# A helical minibinder for GrpE

A lone aspartate sits in a loop at the edge of an otherwise helical, largely nonpolar site on GrpE from the Patescibacteria group. The binder is an 82-residue helical miniprotein. All structures and binding effects described here come from computation, not measurement.

Target: MKKQKQQNEVLEGEVKQEDQLVNQKTEREVWKDKYIRALADYQNLEKRTRDEHYQVRMFAGLAVIEKLLPVVDLLEKAADHLRDQGLELALKELYSFFHSVGVEKIDVLGKPFDPYNMDCIEIVPEGDENTVVSVVSDGYRMHGKIIRPAKVKVGKKVEEESINE

Starting binder: SPEDEIERFESKVFRFIIRIIRLILRAARRNGGDLELFLAIIAQLLKAAGLSPEEIKRFVRIIRRVLRERDGGDDEEAFARR

The two are predicted to dock like this:
């Protein structure tokens, strides 16, 4: 906080001259406190600005990436159907681009069902109990954060001859 | 600034999307029986690139016309190879 412009009152007399010296010392102490607090406030603001800037950088493309996920789904189906070398190249380049921006598939096939990163869309009477038997659509994470859960079919043992009521 | 970084990233993604579209167009030339599948993929790429529904419709219509007229020969291959 800057010093007040009304300091001109110093010209009023000798009694005030000694009061001005005491006030000057007290005002210096106040300025030190204000400077220290202002410095801390500035450092906190600077850190918060850097943190916000980092978050923008890490997730700047999230909206676009989310729009690309359906494209990957379609490309995977087309490549499986057509076995075209150019489609396989496009898919490989898309995965490489994803990796370069921190996007990875969630590995779910054959693992126990986990609602954190999977949505069960169907329970089927095959495979191991409560285990992913097939992947309907892949899940993805970006820099460790789930951006789309995998859609999976989960196995369930067929009810046995024993009666469950 | 945050706006400059967002714009730089969006430009990188846009250039990448254009490259993928070129690869898909080449595949469409090789697989003429699957035109609507390739058009669906291209439409989704254009949507991800930020094009409006009307712009997407216009581009898809042009691409459909060009690909269906491939009996004309070399011009179709030159277009697809670019």
């Amino acid at each position: 906080m800057k010093k007040q412009k009304q300091q001109n009152e110093v010209l009023e007399g000798e009694v005030k001259q000694e009061d001005q010296l005491v006030n000057q010392k007290t005002e210096r102490e106040v300025w030190k406190d204000k400077y220290i607090r202002a410095l801390a406030d500035y450092q906190n603001l600077e850190k918060r600005t850097r943190d916000e800037h980092y978050q923008v950088r890490m997730f700047a493309g999230l909206a676009v990436i989310e729009k690309l996920l359906p494209v990957v789904d379609l490309l995977e189906k087309a490549a499986d159907h057509l076995r075209d070398q150019g489609l396989e190249l496009a898919l490989k380049e898309l995965y490489s681009f994803f990796h370069s921006v921190g996007v990875e598939k969630i590995d779910v096939l054959g693992k126990p069902f986990d609602p954190y990163n999977m949505d069960c869309i169907e329970i089927v009477p095959e495979g191991d109990e409560n285990t992913v038997v097939s992947v309907v659509s892949d899940g993805y994470r970006m820099h460790g954060k789930i951006i789309r859960p995998a859609k999976v079919k989960v196995g369930k043992k067929v009810e046995e001859e024993s009666i469950n009521e | 600034s945050p706006e400059d970084e967002i714009e730089r990233f969006e430009s990188k993604v846009f250039r990448f999307i254009i490259r993928i579209i070129r690869l898909i167009l080449r595949a469409a030339r090789r697989n003429g029986g699957d035109l609507e599948l390739f058009l669906a993929i291209i439409a989704q790429l254009l949507k991800a690139a930020g094009l409006s529904p009307e712009e997407i419709k216009r581009f898809v219509r042009i691409i459909r016309r060009v690909l269906r007229e491939r009996d004309g020969g070399d011009d179709e291959e030159a277009f697809a190879r670019r």

Mutated residues belong to the binder, and the residues they contact belong to GrpE. Each step is compared with the current lead, initially the starting binder.

## Step 1: F16H/R30E

In helix 1, F16 rests against E93, L94 and F97, while R30 forms a salt bridge with the loop aspartate, D84. Predicted binding is much weaker. H16 hydrogen-bonds to E93 but loses L94, and E30 puts a negative charge beside D84. Repulsion probably contributes, though the two effects cannot be separated.

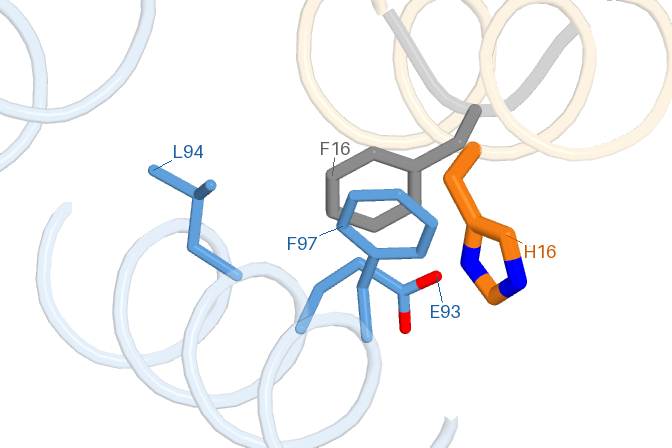
F16H, with the old side chain gray, the new one orange, and target residues E93, L94 and F97 blue. Each close-up shows one of several predicted models, with close polar atoms joined by dashes; the text goes by what most predictions agree on, which may be fewer bonds.

## Step 2: E5L/F16R/I20Y/Q44Y

E5 contacts R57, F16 lies against F97 and its neighbors, I20 meets A90, and Q44 in helix 2 grazes P70, V71 and L74. The variant comes out far behind in the prediction. No reliable binding mode emerges, perhaps because arginine and tyrosine fit poorly among nonpolar side chains.

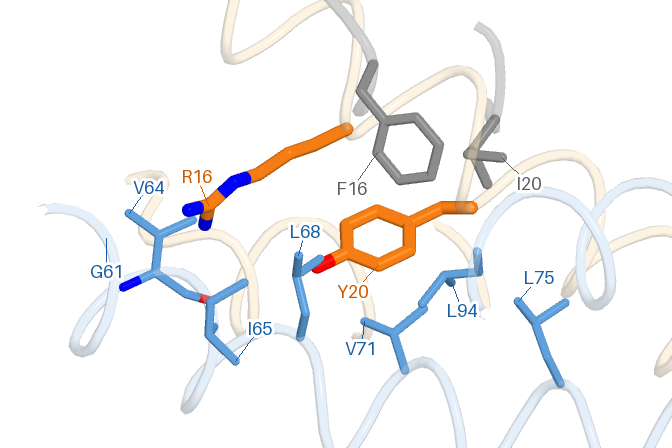
I20Y and F16R, overlaid on the earlier design's pose, near target residues V64, L68, L75 and L94.

## Step 3: F16V/D71L

F16 spans E93, L94 and F97, whereas binder D71, in helix 3, has no lasting target contact. Predicted binding is essentially unchanged. V16 keeps F97, and I20 now reaches E93 and L94, possibly compensating for the missing ring. L71 stays off the interface.

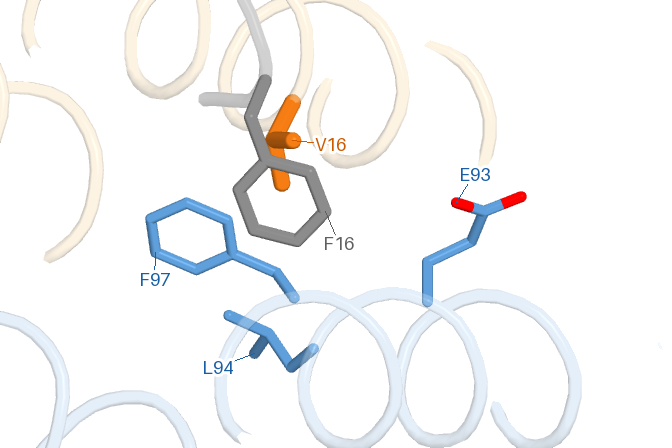
F16V with target residues E93, L94 and F97.

## Step 4: N31S/A48L

The loop residue N31 touches L82 and hydrogen-bonds to D84, while A48 in helix 2 sits against K67 and L68. Predicted binding is weaker. L48 keeps the same partners, but S31 scarcely reaches its own, and the R30 salt bridge disappears. A looser hold on D84 may be responsible.

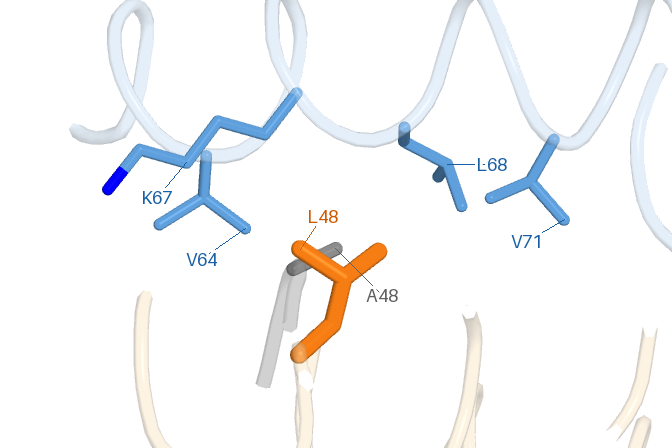
A48L with target residues V64, K67, L68 and V71.

## Step 5: S11A/N31H/L45N/K47D

S11 has no stable contact, N31 meets L82 and D84, L45 rests on V71, and K47 brushes K67. In the prediction, this combination falls far behind. Its placement is uncertain. One suspect is L45N, which offers a polar amide to a nonpolar valine.

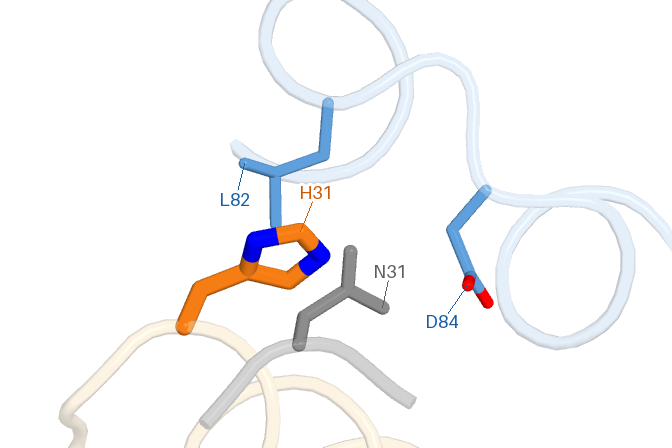
N31H with target residues L82 and D84.

## Step 6: P2L/E77D

P2, at the start of helix 1, touches V56, and E77 in helix 4 has no regular partner. The prediction hardly moves. L2 adds H53, apparently to little effect at this edge of the site, and D77 remains uninvolved.

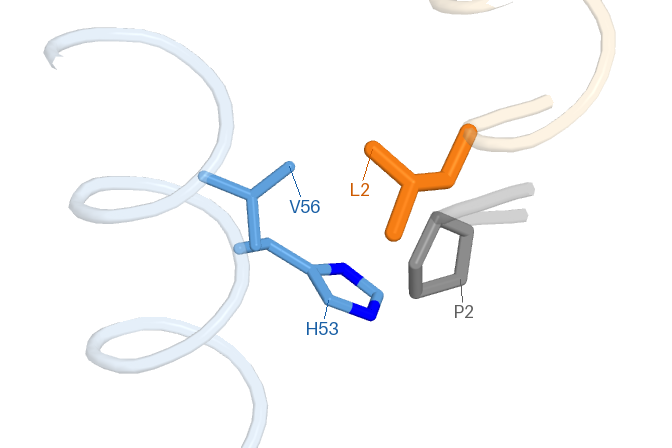
P2L with target residues H53 and V56.

## Step 7: F16I/Q44R

F16 covers E93, L94 and F97, and Q44 only skims P70, V71 and L74. The variant draws level in the prediction. I16 retains E93 and F97, I20 picks up L94, and R44 lies against L74. As with valine, an aliphatic side chain seems sufficient at position 16.

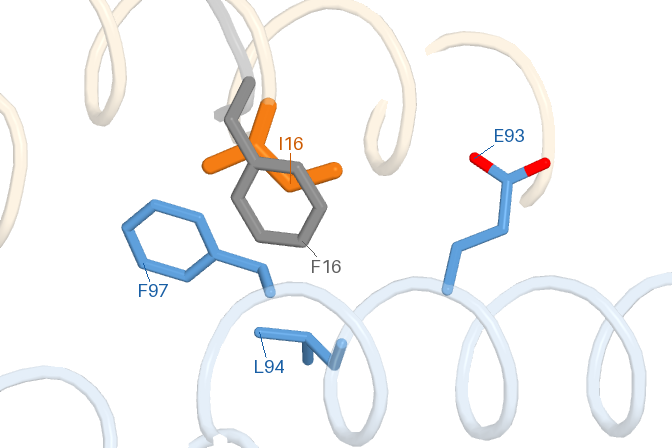
F16I with target residues E93, L94 and F97.

## Step 8: I20K/I41M

I20 contacts A90, and I41 in helix 2 nestles against L74 and L75. Predicted binding drops sharply, and no dependable complex is found. Burying a lysine charge is the likelier problem, although methionine may also fit less well than branched isoleucine.

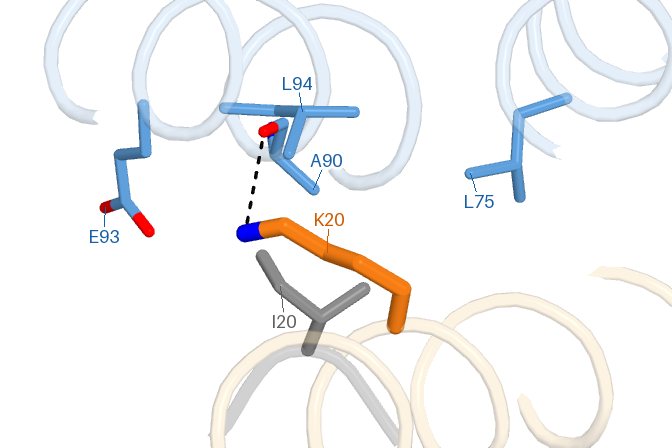
I20K with target residues L75, A90, E93 and L94.

## Step 9: E5Y/K12N/R19Q/A48I

E5 touches R57, K12 lies on F97, R19 pairs with E93, and A48 meets K67 and L68. Predicted binding holds about steady. Y5 and I48 keep their partners, while N12 and Q19 disengage. The E93 salt bridge thus appears dispensable in this combination.

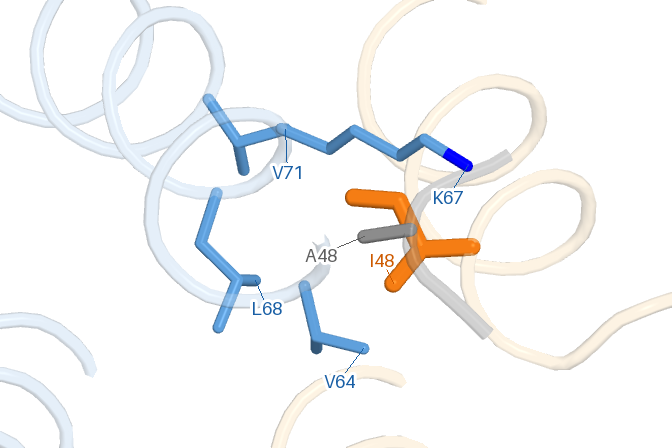
A48I with target residues V64, K67, L68 and V71.

## Step 10: R30Y/L37Q

R30 pairs with D84, and L37 in helix 2 contacts A78. The pair of mutations leaves predicted binding much weaker. Y30 finds no steady partner, Q37 still meets A78, and N31 loses L82. Both the lost charge pair and the added polarity could loosen this end.

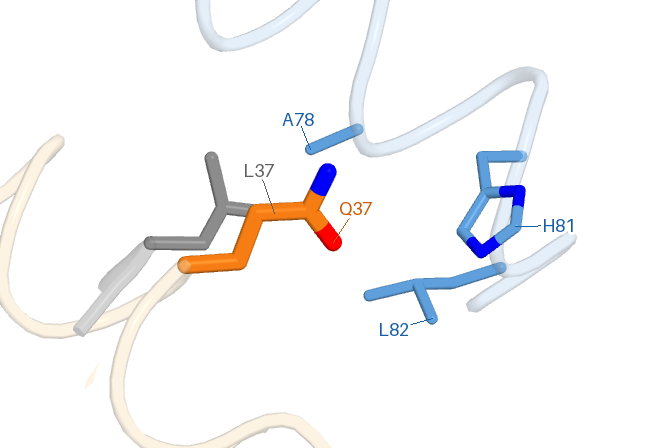
L37Q with target residues A78, H81 and L82.

## Step 11: I6E/F9M

Early in helix 1, I6 touches V56, and F9 covers A60, G61 and V101. There is little change in predicted binding. E6 shifts to A60 and hydrogen-bonds to the G61 backbone. M9 keeps the phenylalanine's partners, suggesting that a flexible nonpolar chain can replace the ring.

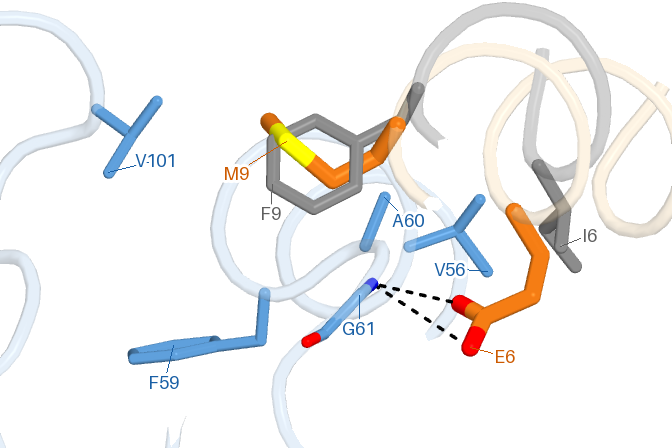
F9M and I6E with target residues V56, F59, A60, G61 and V101.

## Step 12: E5A/F9N/R30H/A48R

E5 contacts R57, F9 the patch around A60, R30 the D84 carboxylate, and A48 both K67 and L68. This variant trails badly in the prediction and has no trustworthy pose. Plausible costs include a polar residue at 9, a weakened charge pair at 30 and an arginine near K67.

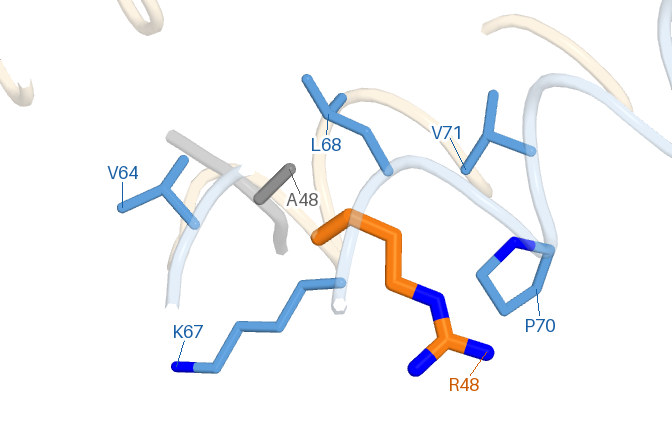
A48R with target residues V64, K67, L68, P70 and V71.

## Step 13: I20L/L23Q/L37K/L45E

I20 touches A90, L23 meets L89 and A90, L37 rests on A78, and L45 on V71. Predicted binding is far weaker. The binder cannot be placed with confidence, probably because polar or charged groups replace leucines on both contacting helices.

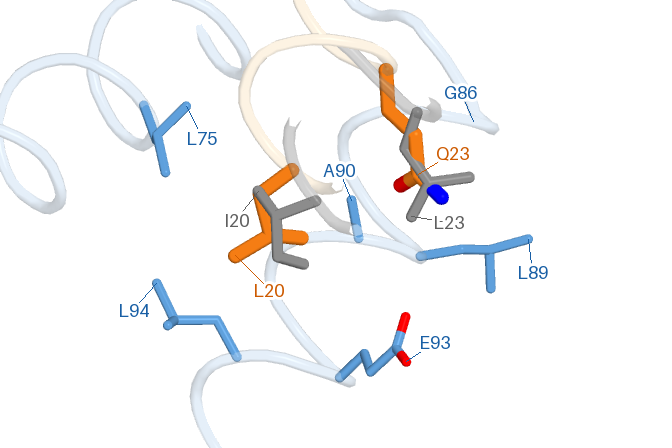
L23Q and I20L with target residues L75, L89, A90, E93 and L94.

## Step 14: F9M/I24V/N31H/K47D

F9 covers A60, G61 and V101, I24 contacts L75, N31 meets L82 and D84, and K47 lies at the margin of K67. Predicted binding is stronger, and this variant becomes the current lead.

D47 forms a salt bridge with K67, replacing like charges with opposite ones. H31 keeps L82 and the hydrogen bond while also resting against D84. M9 retains A60 and V101, and V24 only grazes L75. The new charge pair is an attractive explanation, but no variant isolates it. N31H and K47D also appeared in step 5, which strengthens the suspicion of L45N there.

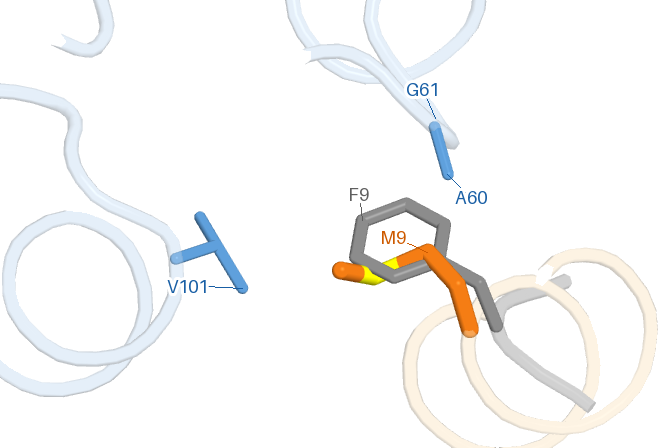
F9M with target residues A60, G61 and V101.

## Step 15: A27K/L37A

In the current lead, A27 sits against L87 and L37 against A78. The prediction puts this variant far behind, with no convincing binding mode. Lysine may crowd L87, while alanine removes much of the nonpolar surface at position 37.

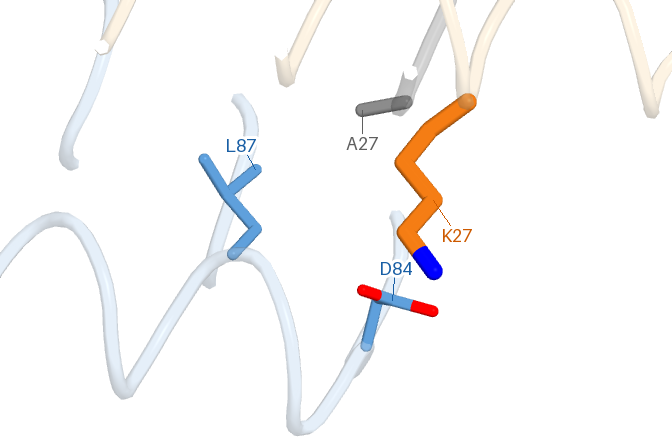
A27K with target residues D84 and L87.

## Step 16: V13A/Q44M

V13 contacts V64 and F97, and Q44 now hydrogen-bonds to the V71 backbone. The variant comes out ahead in the prediction and becomes the current lead. M44 trades that bond for packing against P70 and V71. A13 keeps V64, while M9 gains G61 and F97. Methionine probably suits the nonpolar patch, and alanine may make room for M9, but their shares are unknown.

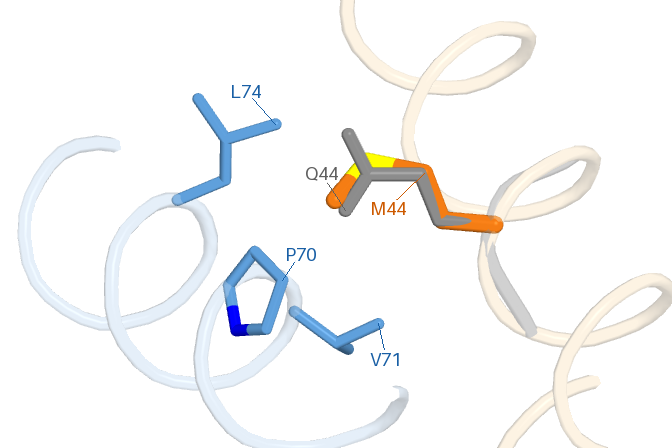
Q44M with target residues P70, V71 and L74.

## The final design

The best design carries F9M/V13A/I24V/N31H/Q44M/K47D, from steps 14 and 16. Its predicted binding is much stronger than the starting binder's, and its interface is modelled with confidence.

Final binder: SPEDEIERMESKAFRFIIRIIRLVLRAARRHGGDLELFLAIIAMLLDAAGLSPEEIKRFVRIIRRVLRERDGGDDEEAFARR

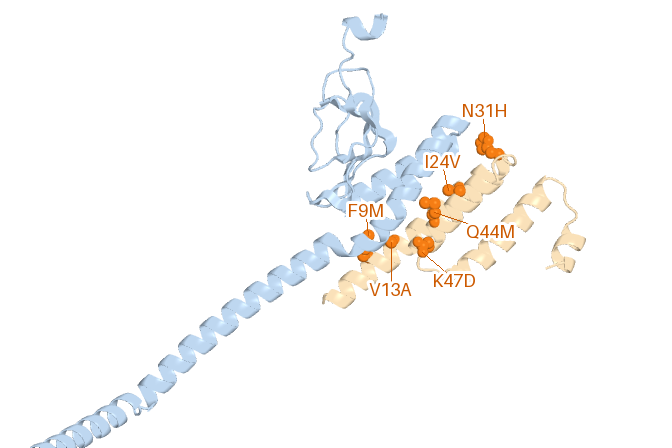
The final complex, with the target pale blue, the binder pale orange and the mutated side chains as orange spheres.

## What this target wants

The predictions favor a nonpolar face across the binder's first two helices. On helix 1, that means methionine or phenylalanine at 9, small residues at 13 and 27, and nonpolar side chains at 16, 20 and 23, with no ring required at 16. On helix 2, they favor L37, I41, M44 and L45 along the target's P70 to A78 stretch.

Around this face, the favored arrangement has arginine at 30 and a hydrogen-bonding histidine or asparagine at 31 facing D84, with aspartate at 47 facing K67. Positions 2, 5, 6, 12 and 19 appear more forgiving.

The predictions argue against polar or charged residues at 9, 20, 23, 27, 37 and 45, shrinking L37, and replacing R30. Because every variant combines mutations, these preferences for individual positions remain inferences.